Designing a minibinder for a bacterial BFN domain-containing protein

The target is a bacterial BFN domain-containing protein.

Target sequence: MNVEVELSRIIIDEASDQQVIVLKEKNGARCLPIIIGIVEIMAIERKLKNMSTIRPLTHDLLKNVIKSLGANIEKVVVRDIKNHTYYATIYLNVDGRKIEVDSRPSDAIALAASSTIPLYVADHVFGGE

Starting binder sequence: QYYYGGLRFIDIDPNAVPDPEEDKMLFQMIIKAAEGMDYRKRFKSKKAKDDFINYFKAFVAAQ

All structures and binding effects described here are computed, and none has been measured in a laboratory.

Does the binder replacement F56→Y raise, lower or preserve binding to the target? It is predicted to raise it greatly, and this design becomes the running best. In the binder's second helix, F56 rests against target I11, whereas tyrosine only grazes target I11 and V20. Elsewhere, binder I10 now meets target I10, and binder M37 meets target I35. The added hydroxyl has no evident partner, so the local contacts do not explain the gain.

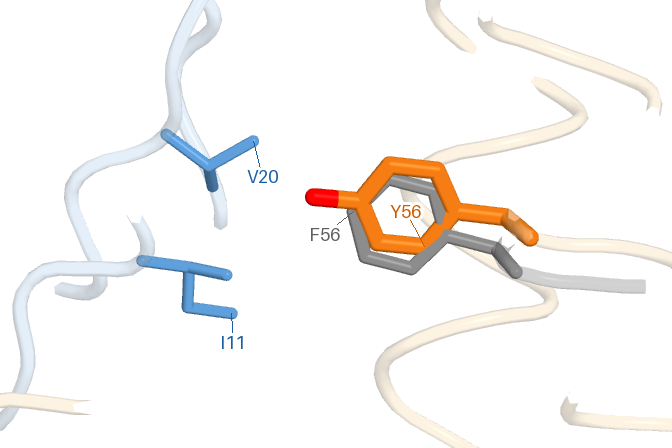
F56→Y near target I11 and V20, with the old side chain gray, the new one orange and target residues blue. The close-ups each come from a single predicted structure, whose polar contacts are dashed; some don't hold up in repeat predictions, and the text doesn't count them.

Is M29→Y/F43→Y worth making in the binder? Probably not; binding is predicted to fall sharply. In the first helix, M29 lies against target C31 and P33, and tyrosine keeps only P33. At loop position 43, either ring contacts target Q18. Binder Y55 also loses its contact with target D13, though some contacts form elsewhere. This design alone cannot show which replacement does the harm.

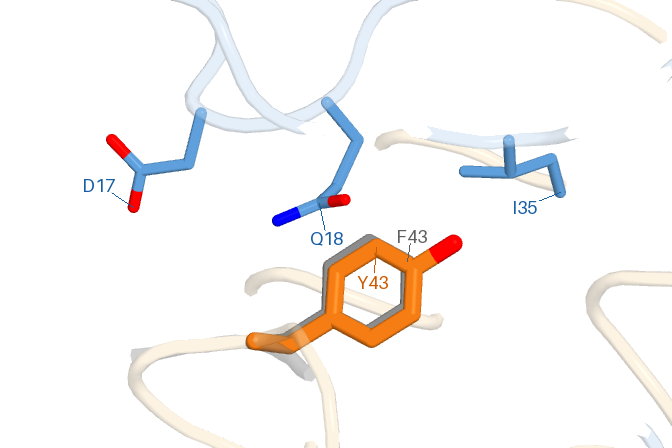
F43→Y with target D17, Q18 and I35.

How should the F52→V design be ranked against the running best? Far below it in predicted binding. F52, in the binder's second helix, sits against target Q18 and I35. The valine design yields no reliable model of the complex, so its contacts are unknown, but a short branched side chain probably cannot fill the space the ring occupies.

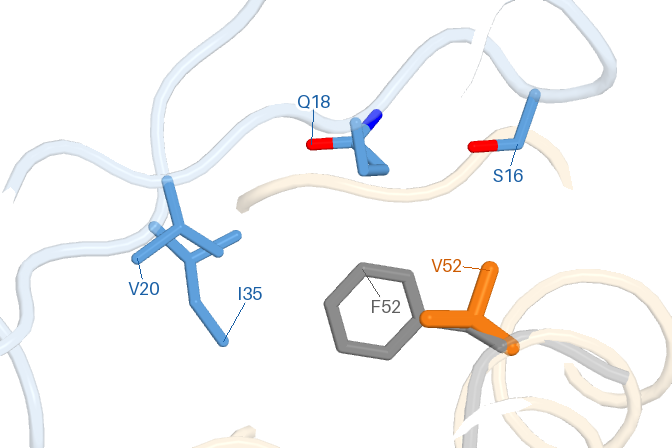
F52→V with target S16, Q18, V20 and I35.

Can you tell me whether G6→Y/I12→W improves or worsens binding? It worsens it considerably in the prediction. These loop positions flank the binder strand that pairs with the target. Y6, like glycine, only brushes the target. W12 keeps the isoleucine's backbone hydrogen bond to target S8 and its packing against target L7 and S8, and also reaches target L48 and A113. However, the packing that binder I10 and M37 gained earlier disappears. The bulky indole may shift the binder, though neither replacement is tested alone.

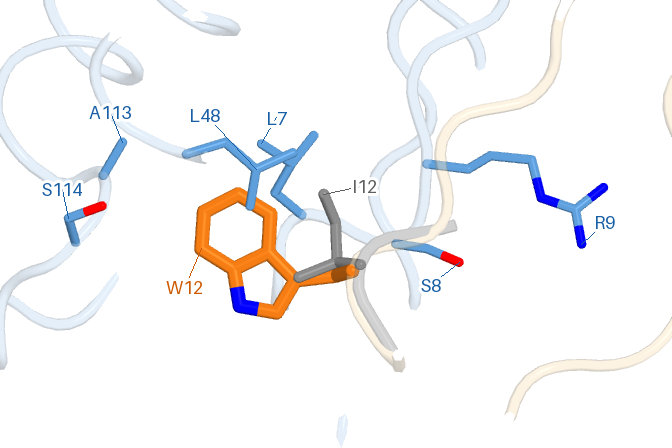
I12→W with target L7, S8, L48 and A113.

How would binding shift if the binder took on F43→L? It would be expected to weaken a great deal. Binder F43 leans on target Q18 from the loop between the helices, and the leucine design cannot be placed on the target with confidence. Since leucine is also hydrophobic, the size or flat face of the ring may be what matters.

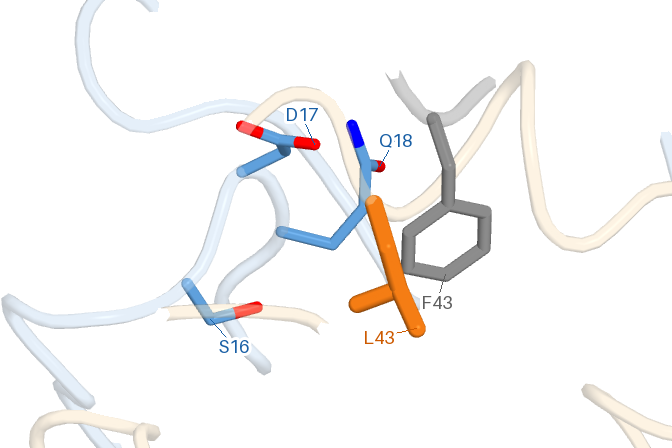
F43→L, laid onto the earlier design's pose, with target S16, D17 and Q18.

Does M29→Y on its own raise, lower or preserve binding? It lowers predicted binding by a wide margin. Here tyrosine touches target C31 and P33, just as methionine does, but binder M37 trades target I35 for H84, and binder K44 loses a backbone hydrogen bond to target D17. A rigid ring may fit less well than flexible methionine. This replacement could account for the earlier paired loss, leaving the effect of F43→Y unknown.

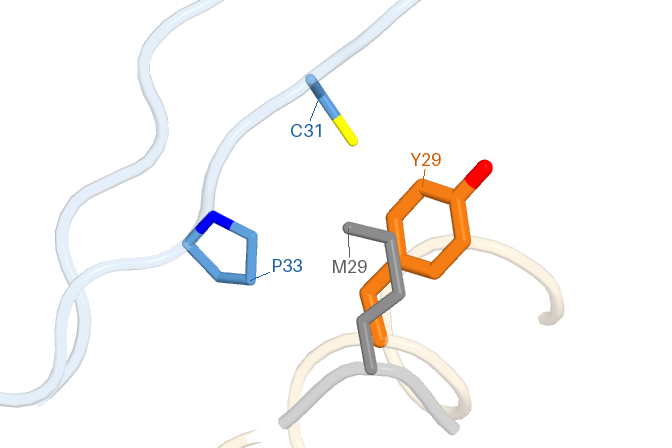
M29→Y with target C31 and P33.

What about Y55→R, is it worth making? Probably, yes. A large gain in binding is predicted, and it joins F56→Y in the running best. Y55, in the binder's second helix, lies against target D13. Arginine keeps that contact and adds a salt bridge to the aspartate, while binder Y56 settles against target I11. The new charge pair likely drives the gain, which comes even though binder K44 loses its hydrogen bond and salt bridge to target D17.

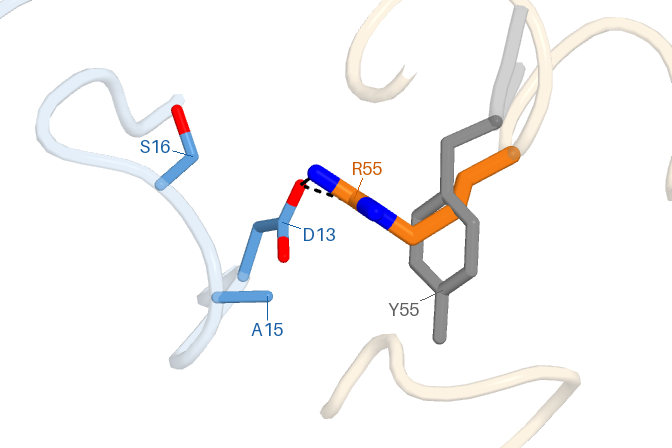
Y55→R with target D13, A15 and S16.

Where does G6→N/L26→I rank against the running best? Level with it in predicted binding, so neither replacement is kept. Asparagine at loop position 6 skims target I12, D13 and E14, as glycine does. In the first helix, I26 retains the leucine's contacts with target V22 and P33 and adds C31. Elsewhere, binder K44 regains its salt bridge and binder I10 loses its packing, with no clear net effect.

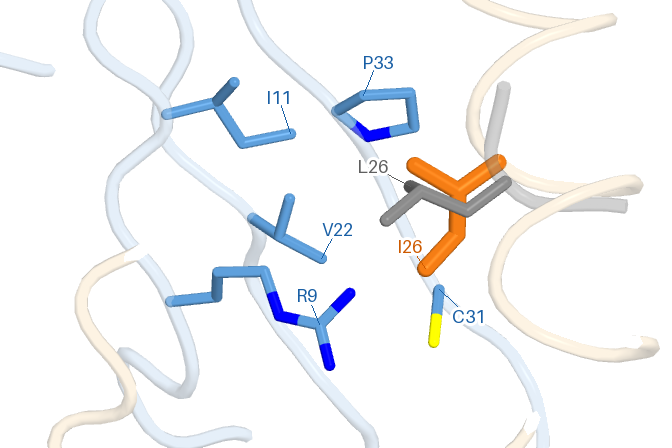
L26→I with target V22, C31 and P33.

Does I30→L improve or worsen binding? It worsens predicted binding. I30, in the binder's first helix, covers target V20 and P33, and leucine touches both of these as well as target I35. The contacts do not explain the loss; perhaps the β-branched shape of isoleucine fits this hydrophobic patch better.

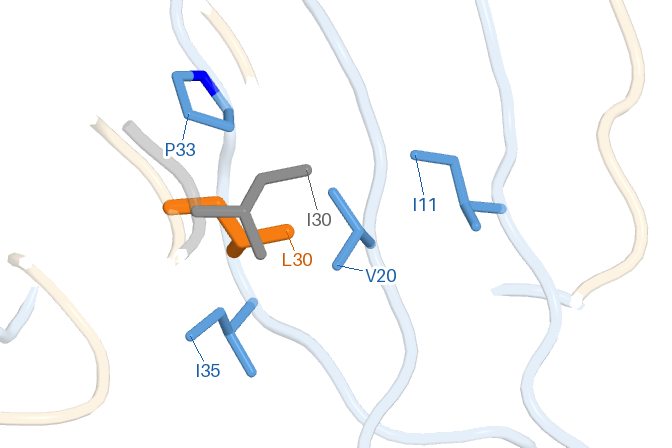
I30→L with target I11, V20, P33 and I35.

How would binding shift with L26→I alone? It is not expected to shift, and leucine stays. Isoleucine again adds target C31 to the contacts with V22 and P33, and binder I10 again stops packing against target I10. Position 26 seems to accept either isomer, unlike position 30 a helical turn away.

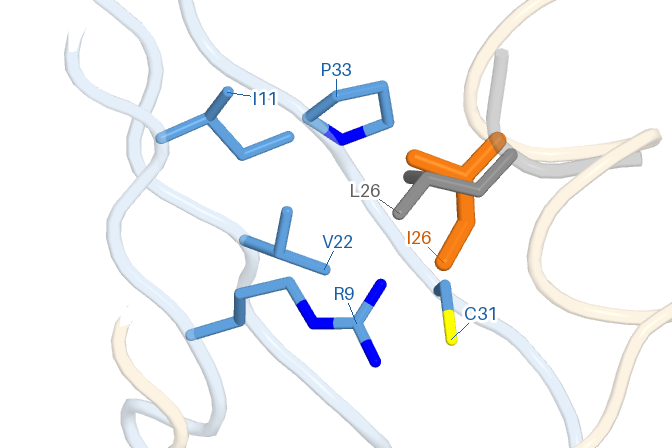
L26→I with target R9, I11, V22, C31 and P33.

Does G6→F/F27→G raise, lower or preserve binding? It raises predicted binding, and both replacements enter the running best. Where glycine made only glancing contact, F6 forms a backbone hydrogen bond with target E14 and rests against target A15, which may extend the strand pairing. In the first helix, F27 gives up its contact with target I11, and G27 makes no lasting contact. Binder K44 also recovers its salt bridge to target D17. The new contacts are a plausible cause, but neither replacement can be credited separately.

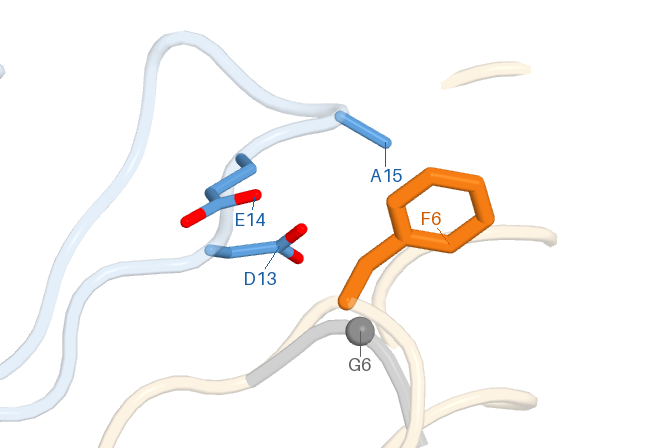
G6→F with target D13, E14 and A15.

Would L7→V be worthwhile? Probably not; binding is predicted to fall. On the binder's pairing strand, L7 spans target I11 and D13, while the shorter valine reaches only D13. Neighboring binder R8 also loses its salt bridge to target E14. Valine generally suits strands, but here the reach to hydrophobic target I11 appears to count for more.

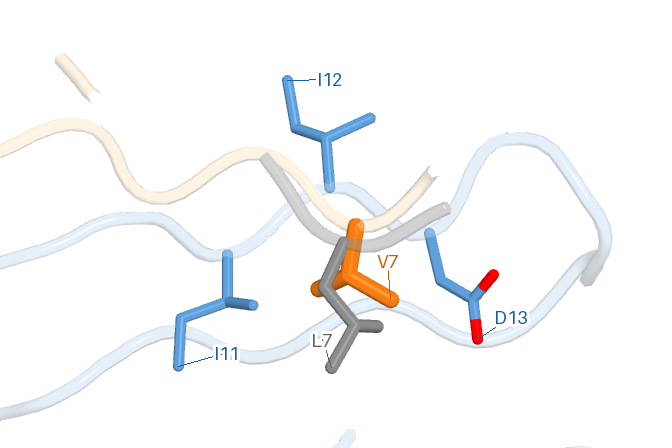
L7→V with target I11, I12 and D13.

How should R55→L be ranked against the running best? Below it in predicted binding. Leucine cannot form the arginine's salt bridge with target D13 and scarcely reaches that residue. Both tyrosine and leucine thus fare worse than arginine at this helix position, which supports a role for positive charge.

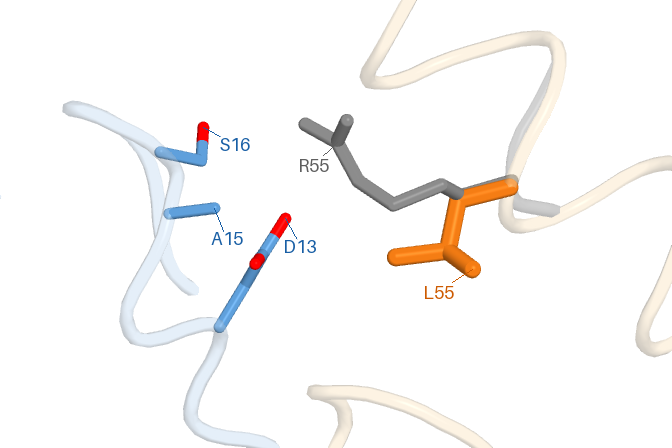
R55→L with target D13, A15 and S16.

Can you tell me whether M29→V/I30→Q improves or worsens binding? It is predicted to worsen it greatly. Both first-helix positions still touch target P33, but position 29 loses target C31 and position 30 loses target V20. Binder M37 also leaves target I35. Shortening one side chain and making the other polar probably leaves this hydrophobic surface poorly covered, though their shares of the loss cannot be separated.

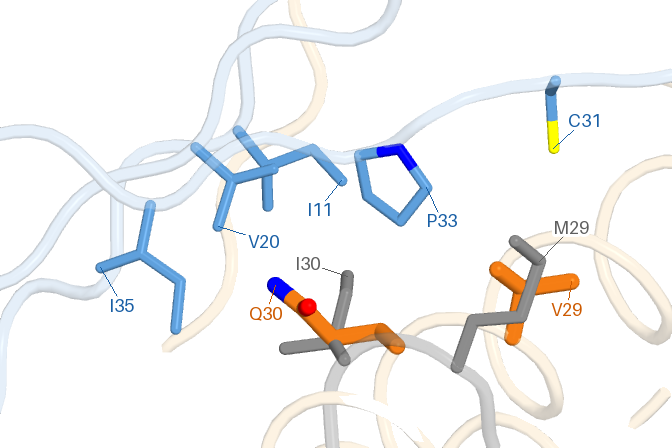
M29→V/I30→Q with target V20, C31, P33 and I35.

How would binding shift if the binder took on R8→K/K44→T? No real shift is predicted, and the pair is not kept. On the strand, K8 preserves the backbone hydrogen bond to target I12 but loses the arginine's packing there and its salt bridge to target E14. In the loop, T44 gives up the salt bridge to target D17. These charge pairs may add little because water competes for them.

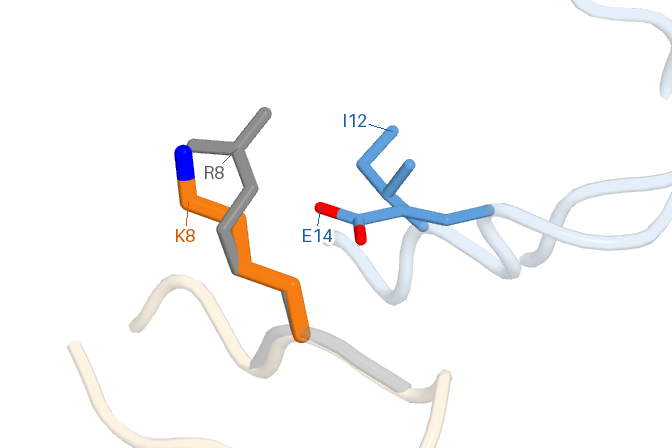
R8→K with target I12 and E14.

Does R42→Y raise, lower or preserve binding? It preserves predicted binding, and the running best keeps arginine. Both residues make a backbone hydrogen bond from this binder loop to target Q18. Tyrosine loses the arginine's other hydrogen bonds, to target Q18 and the backbone of target I35, and bonds to target T85 instead. The new bond may compensate, or the backbone may do most of the work.

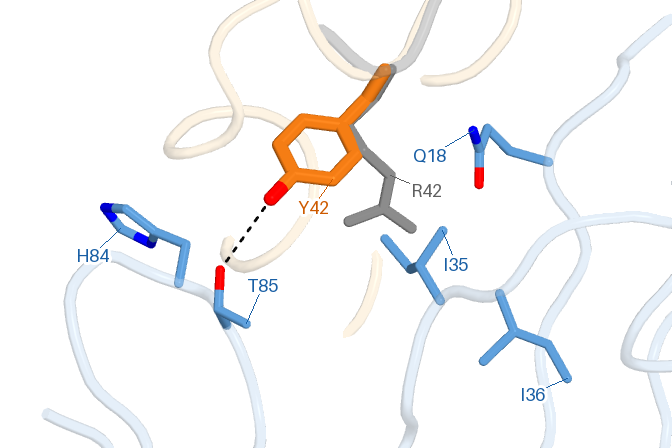
R42→Y with target Q18, I35 and T85.

The best design overall carries G6→F/F27→G/Y55→R/F56→Y. It is predicted to bind far better than the starting design, and its interface is modelled with confidence.

Final binder sequence: QYYYGFLRFIDIDPNAVPDPEEDKMLGQMIIKAAEGMDYRKRFKSKKAKDDFINRYKAFVAAQ

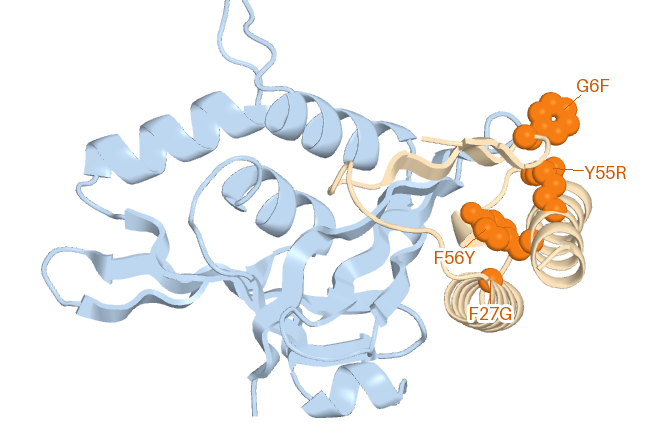
The final complex, with the target pale blue, the binder pale orange and side chains that differ from the start as orange spheres.

What, then, does this target want from a binder? The predictions favor a strand that pairs backbone to backbone with the target, from binder positions 6, 8, 10 and 12 to target E14, I12, I10 and S8. Along it they favor leucine at position 7, long enough to reach target I11, and phenylalanine at position 6, tested only together with glycine at 27.

Over target V20, V22, C31 and P33, they favor aliphatic side chains from the first helix: leucine or isoleucine at 26, methionine at 29 and isoleucine at 30. They also favor the aromatic rings of binder F43 and F52 against target Q18, arginine at 55 opposite target D13, and tyrosine at 56. Binder positions 8, 42 and 44 appear more tolerant.

The predictions argue against smaller aliphatic side chains at binder positions 7, 43 and 52, tyrosine at 29, leucine at 30 and loss of the charge at 55, as well as the pairs G6→Y/I12→W and M29→V/I30→Q. Reaching more target residues is not enough in itself, and matching shape and charge at the sensitive positions appears to matter more.